The target is nucleoside-diphosphate kinase from Traorella.

Target sequence: MKYKTLMILKPECYEWHIADDIQTMLKDHGYHIDSQKEVIIDMKVMQVFLMHYKEAIDKLGADFNFVGKLFNSYYFHGPHKINVMCISSDSELIEDTRKLIGATNPQKAEPDTIRALFSKDSMELAEKENRLIKNCIHASDSRQNANKELELWKDYL

Starting binder, an 87-residue minibinder: GLTEEEKAMKKEEKRAKKYAKQQLKILRDSSVDEDDLEAAFDSVLRNIATAILLVAYKFPPHDAEKLFRKFSKEAYAIRDEKRRRSQ

Folding the sequences together gives this model.
């Protein structure tokens, strides 16, 4: 039985030329890239990101700043590229991939995690620039969200 | 006849358009100083995009792209015109 999760290489992976290195690290840890698509972010993709971040947006109460930060991170000064990936393993992978990726704040990510090795950003700089943190990669945080996110992004896989 | 949901979407879209026009006026009235103009342009473009995306969030319609393209094109035109005047 295969277990699947959604991962997204964020625009900074292409800005910093680390997309291939991150994919190699995933493969070296035994994960398979079942499908992937490099996508140029347009307004339709931005609408998918609104649903992707729905919980965060709802928690902040339709906060104008969150959607503005999303625009600043993924649309402004474009075009920006992402890679939408379906990642699989023969064993449950949600916790292990989250451990491999590391903490949201790269400055707090454990050594040898993707975010510790590759991210050049900090929470302080992201806040100063009114944008989302550049932490390289998204992975689903639960089985439920993996299923939801794989369905949400299906046209880009 | 429009459904109640379609009427609500059009009302919110109209509010977003009015807000976008107000933002373009702010940009049009801004200083021609290069740093102030670029800061005003960045802020105006973000505010317009955010307002349109919030309509799309409430009513997942596909025309956010068309609406944003309309106002962003005008914002670029205003900034480019003001840059030429300041040369």
């Amino acid at each position: 039985m295969k277990y699947k999760t959604l991962m997204i290489l964020k625009p900074e992976c292409y800005e910093w030329h680390i997309a291939d290195d991150i994919q190699t690290m995933l493969k070296d840890h035994g994960y398979h890239i079942d499908s992937q698509k490099e996508v140029i972010i347009d307004m339709k993709v931005m609408q998918v990101f609104l649903m992707h971040y729905k919980e965060a947006i709802d928690k902040l109460g339709a906060d104008f700043n969150f959607v503005g930060k999303l625009f600043n991170s993924y649309y402004f000064h474009g075009p920006h590229k992402i890679n939408v990936m379906c990642i699989s393993s023969d064993s449950e992978l949600i916790e292990d991939t989250r451990k491999l990726i590391g903490a949201t704040n790269p400055q707090k990510a454990e050594p040898d995690t993707i975010r510790a090795l590759f991210s050049k950003d900090s929470m302080e700089l992201a806040e100063k620039e009114n944008r989302l943190i550049k932490n390289c990669i998204h992975a689903s945080d639960s089985r439920q969200n993996a299923n939801k996110e794989l369905e949400l992004w299906k046209d880009y896989l | 006849g429009l459904t109640e949901e379609e009427k609500a979407m059009k009302k919110e879209e109209k509010r977003a358009k009015k807000y976008a026009k107000q933002q373009l006026k702010i940009l049009r009235d801004s200083s021609v100083d290069e740093d102030d103009l670029e800061a005003a342009f960045d802020s105006v473009l973000r505010n317009i995009a955010t307002a349109i995306l919030l309509v799309a969030y409430k009513f997942p319609p596909h025309d956010a792209e068309k609406l944003f393209r309309k106002f962003s094109k005008e914002a670029y035109a205003i900034r480019d015109e003001k840059r030429r005047r300041s040369q």

Every structure here is a prediction, and every verdict on binding is computed from those models rather than measured.

The first design changes binder Tyr57 to Met, and predicted affinity decreases. In the starting design, which serves as the reference, this tyrosine on the binder's second helix lies against target Leu50, Lys54 and Ile57 and hydrogen-bonds to Lys54 and Asp58. The mutant cannot be placed reliably on the target, so its contacts are unknown. Methionine has neither ring nor hydroxyl, and probably cannot supply the same mix of packing and polar bonds.

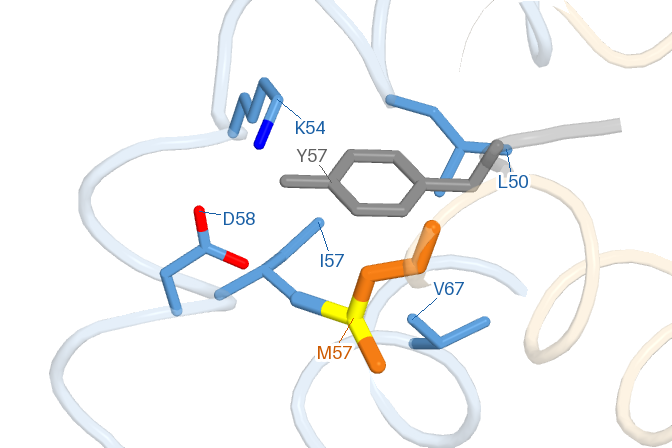
Binder Tyr57 to Met, with the old side chain in gray, the new one in orange, and target Leu50, Lys54, Ile57, Asp58 and Val67 in blue. These views use one predicted model apiece and draw its polar contacts as dashes; only those that persist from model to model count as bonds in the text.

Changing Glu65 to Asp, on the binder's third helix, gives a large predicted gain. The glutamate touches target Met43 but also sits close to the like charge of target Asp42. Aspartate, one methylene shorter, keeps the Met43 contact without that close approach, which plausibly eases repulsion. Elsewhere, binder Phe41 now meets target Phe76, and the backbone of binder Ala64 hydrogen-bonds to target Gln47. This design becomes the reference.

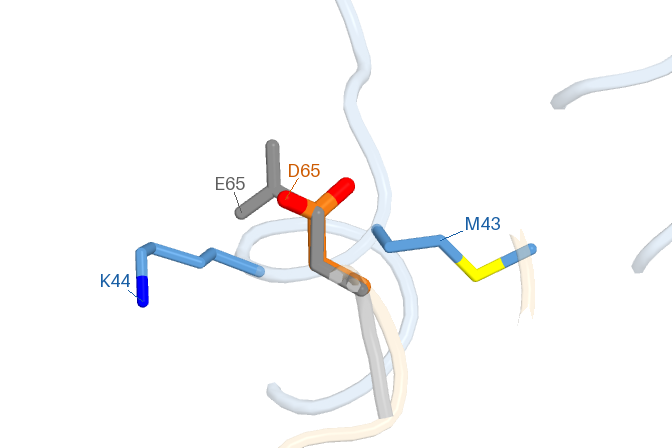
Binder Glu65 to Asp, beside target Met43 and Lys44.

With Tyr57 to Asp, the predicted effect is strongly negative. In the new reference, the tyrosine contacts target Leu50, Met51, Lys54 and Ile57, and hydrogen-bonds to Asp58 and the Lys54 backbone. No dependable model of the mutant complex emerges. Aspartate is likely too short and polar to cover that patch, and it could bring a negative charge near target Asp58.

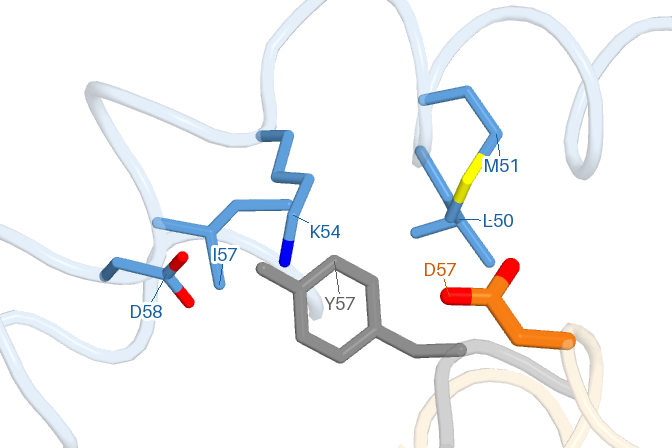
Binder Tyr57 to Asp, with the variant overlaid on the reference pose near target Leu50, Met51, Lys54, Ile57 and Asp58.

Mutating Leu53 to Phe is predicted to impair binding severely. This leucine, on the second helix, nestles among target Met43, Met46, Leu50 and Val67, whereas the phenylalanine version finds no convincing placement. Both side chains are hydrophobic, so the likely difficulty is shape: a larger, rigid ring may not fit where the branched leucine does.

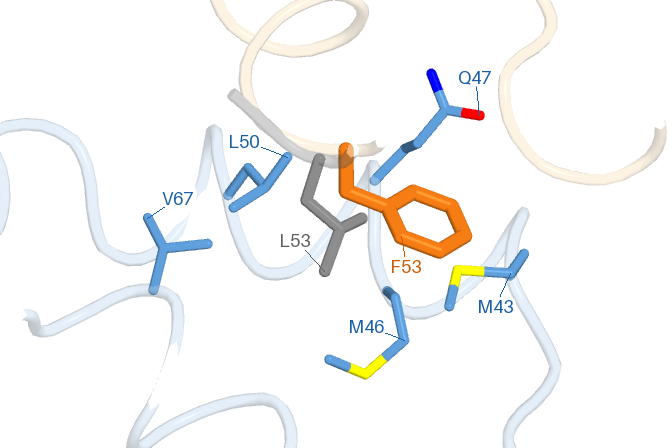
Binder Leu53 to Phe, with the variant superposed on the reference pose among target Met43, Met46, Gln47, Leu50 and Val67.

The design carrying Phe41 to Met is a much poorer predicted binder. Phe41, also on the second helix, has a single partner, Phe76 in a target loop, yet replacing it leaves the whole arrangement uncertain. That suggests the pairing of two aromatic rings offers something a flexible methionine does not.

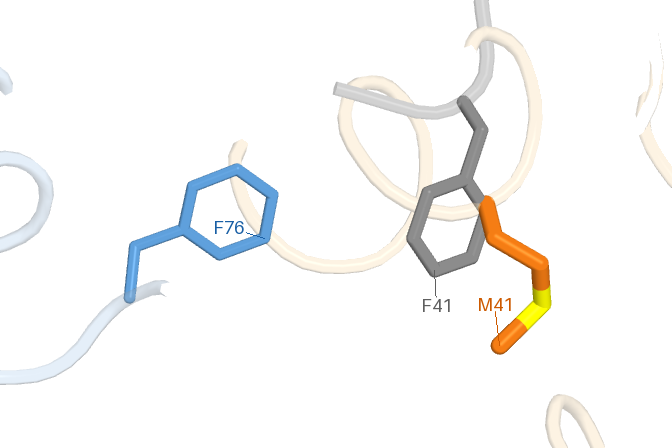
Binder Phe41 to Met, next to target Phe76.

Leu45 to Tyr together with Ala56 to Gly produces a large predicted loss. In the reference, binder Leu45 rests against target Phe71 and Phe76, and Ala56 against target Gln47; the double mutant has no trustworthy binding geometry. Tyrosine may crowd the two target rings, while glycine gives up a methyl group and tends to loosen a helix. Either could be responsible.

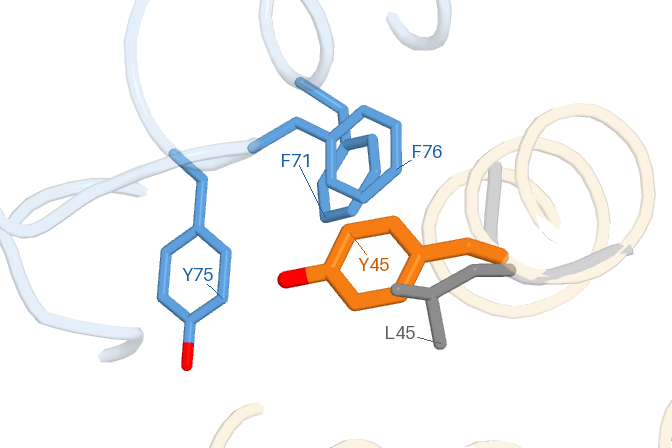
Binder Leu45 to Tyr, with the variant overlaid on the reference pose by target Phe71, Tyr75 and Phe76.

Tyr57 to Met comes up again, now alongside Asp65, and predicted affinity decreases sharply. Once more the model cannot settle on a complex. The gain at position 65 apparently does not make up for losing the tyrosine's broad hydrophobic contact and its bonds to target Lys54 and Asp58.

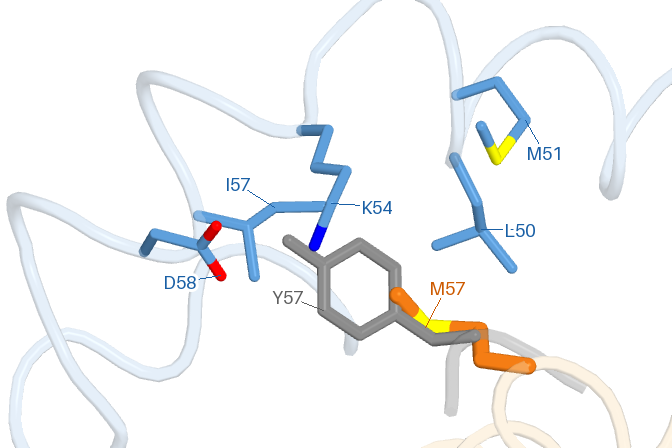
Binder Tyr57 to Met in the Asp65 background, with target Leu50, Met51, Lys54, Ile57 and Asp58.

Combining Phe41 to Ala with Leu45 to Met is predicted to impair binding greatly. Both binder positions face target Phe76 in the reference, with Leu45 also reaching Phe71, and the mutant's placement is too uncertain to interpret. Alanine removes the ring that met Phe76, but this design alone cannot separate the two mutations.

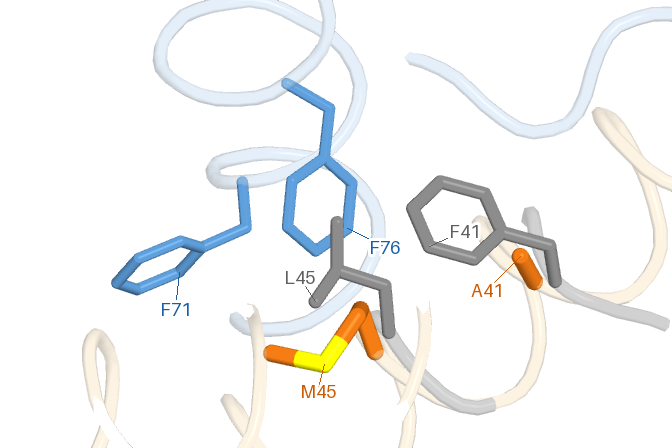
Binder Leu45 to Met and Phe41 to Ala, facing target Phe71 and Phe76.

Leu45 to Met on its own is predicted to improve binding substantially. Methionine contacts the same target residues as leucine, Phe71 and Phe76, so the partners do not explain the gain. Its unbranched chain and polarizable sulfur may simply sit better against aromatic rings. The previous loss therefore points to Phe41 to Ala, alone or in combination. The design with Met45 and Asp65 is now the reference.

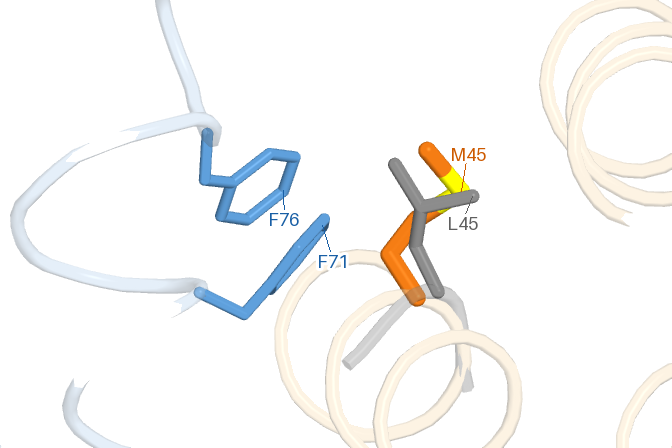
Binder Leu45 to Met, against target Phe71 and Phe76.

When Met45 goes to Arg, predicted affinity decreases steeply. The methionine's contacts with target Phe71 and Phe76 give way to a complex that cannot be modelled with confidence. Arginine is also long and flexible, and can stack on aromatic rings, but here its bulky, charged tip is presumably a poor match for a hydrophobic spot.

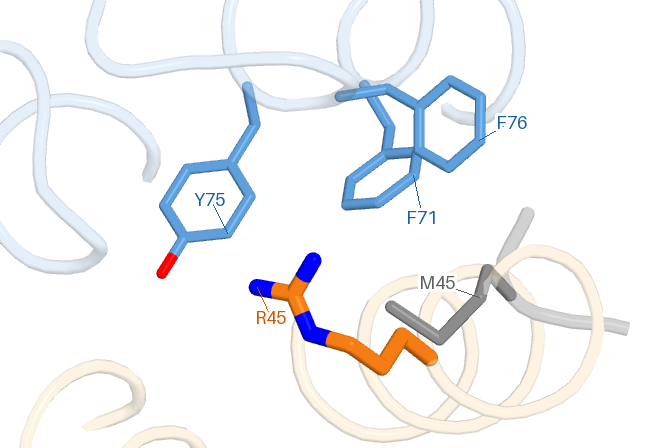
Binder Met45 to Arg, near target Phe71, Tyr75 and Phe76.

Asp65 to Thr brings a large predicted loss. The binder shifts on the target, and where aspartate lay against target Met43, threonine only grazes target Asn65. If avoiding repulsion from target Asp42 were all that mattered, a neutral residue should do well. Aspartate thus seems to contribute something of its own, or the β-branched threonine may sit poorly in this helix.

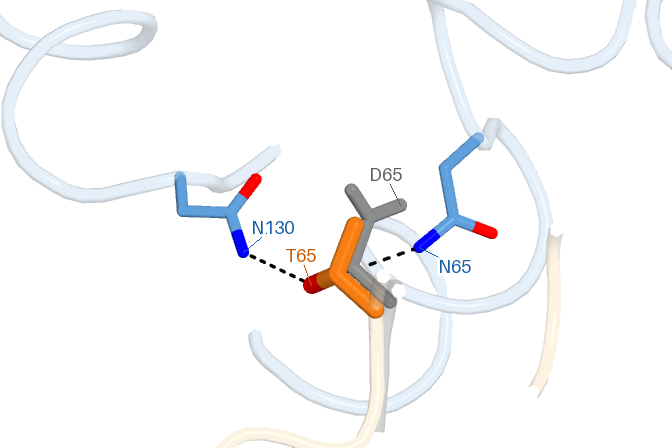
Binder Asp65 to Thr, with the earlier binder overlaid on the new pose near target Asn65 and Asn130.

Pairing Met45 to Tyr with Phe68 to Ile makes a far poorer predicted binder. In the reference, Phe68 on the binder's third helix contacts target Met43, Phe71 and Tyr75, sharing Phe71 with binder Met45. The mutant yields no credible complex. Isoleucine may be too small to span those partners and tyrosine too bulky at position 45, though neither is tested alone.

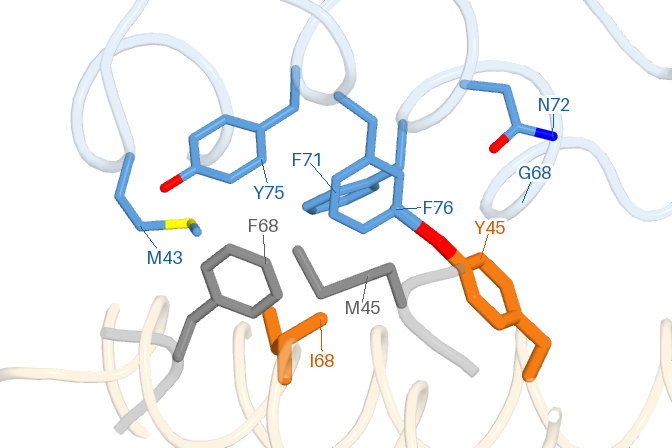
Binder Phe68 to Ile and Met45 to Tyr, with target Met43, Gly68, Phe71, Asn72, Tyr75 and Phe76.

For Asp65 to Leu plus Phe68 to Thr, the predicted effect is heavily negative. Both original binder residues touch target Met43, and after the change the binder's position is unresolved. Threonine offers little surface to replace the ring against target Phe71 and Tyr75, and leucine discards the short acidic side chain at position 65. Either change, or both, could account for the result.

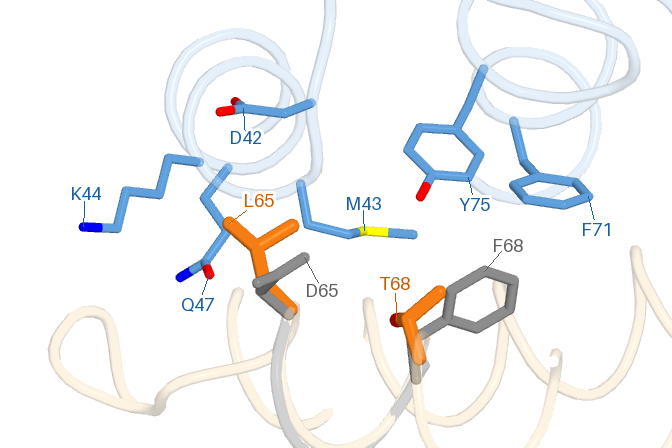
Binder Asp65 to Leu and Phe68 to Thr, with the variant superposed on the reference pose near target Asp42, Met43, Lys44, Gln47, Phe71 and Tyr75.

With Ala64 to Val and Phe68 to Trp, predicted affinity increases. Valine, in the loop before the binder's third helix, keeps alanine's contact and backbone hydrogen bond with target Gln47 and also reaches Met43. Tryptophan retains target Met43, Phe71 and Tyr75 as partners and adds a hydrogen bond to Tyr75, something its indole NH allows and phenylalanine's ring does not. Binder Pro60 also picks up a contact with target Met51. Both mutations plausibly help, but the credit cannot be divided, and both pass into the new reference.

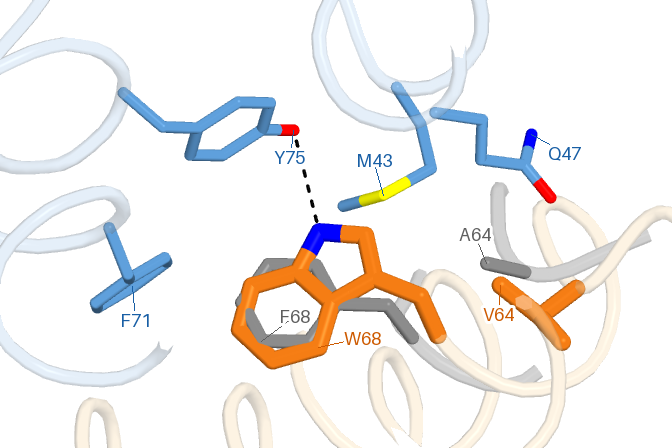
Binder Phe68 to Trp and Ala64 to Val, with target Met43, Gln47, Phe71 and Tyr75.

Arg46 to Val combined with Trp68 to Met gives a large predicted loss. Binder Arg46, on the second helix, lies along target Gly68, Phe71 and Asn72, and the shorter valine loses Phe71. Methionine at binder position 68 keeps only target Met43, giving up Phe71, Tyr75 and the hydrogen bond. The binder moves, and its Leu53 trades target Met46 for Phe71. Thinner coverage of the target's aromatic residues is a likely cause, though both mutations contribute to that thinning. The reference stays as it was.

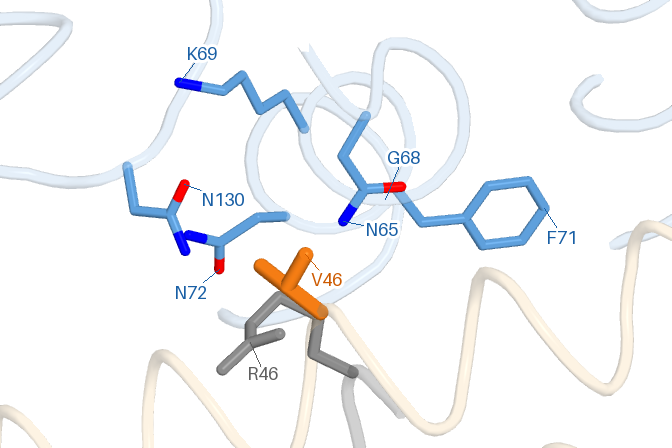
Binder Arg46 to Val, with target Asn65, Gly68, Lys69, Phe71, Asn72 and Asn130.

The best design overall carries Leu45 to Met, Ala64 to Val, Glu65 to Asp and Phe68 to Trp. It is a much better predicted binder than the starting design, and its interface is modelled with confidence.

Final sequence: GLTEEEKAMKKEEKRAKKYAKQQLKILRDSSVDEDDLEAAFDSVMRNIATAILLVAYKFPPHDVDKLWRKFSKEAYAIRDEKRRRSQ

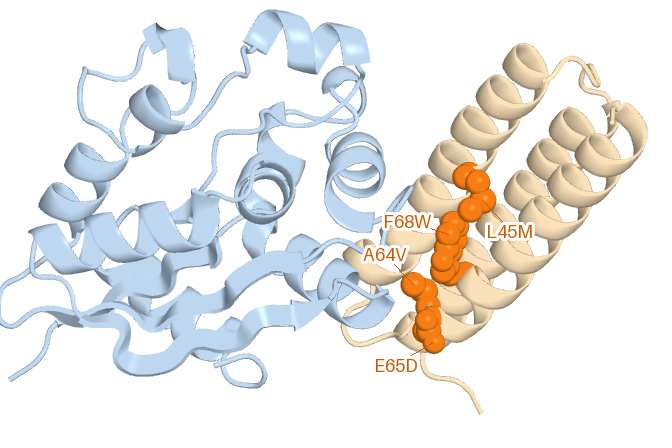
The whole final complex, with the target in pale blue, the binder in pale orange and the side chains that differ from the start as orange spheres.

The predictions favor a binder that covers this target's largely hydrophobic surface with closely fitted side chains. Around target Phe71, Tyr75 and Phe76, that means an aromatic ring at binder position 41, a flexible, uncharged methionine at 45, and a large aromatic at 68, where the best design has a tryptophan hydrogen-bonded to Tyr75. Binder Arg46 borders the same patch, although its contribution is never isolated.

Among target Met43, Met46, Leu50 and Val67, the models prefer leucine to phenylalanine at binder position 53. At 57 they favor tyrosine, with its ring against target Leu50, Met51, Lys54 and Ile57 and its hydrogen bonds to Lys54 and Asp58. Beside target Met43 and Gln47, the favored design has a small hydrophobic valine at 64 and a short acid at 65, with binder Asp63 also hydrogen-bonding to Gln47.

The predictions argue against replacing the rings at binder positions 41 and 57, adding bulk at 53, putting arginine at 45, and using either threonine or a glutamate that approaches target Asp42 at 65. They also disfavor tyrosine at 45 and smaller, non-aromatic residues at 68, though that evidence comes only from paired mutations.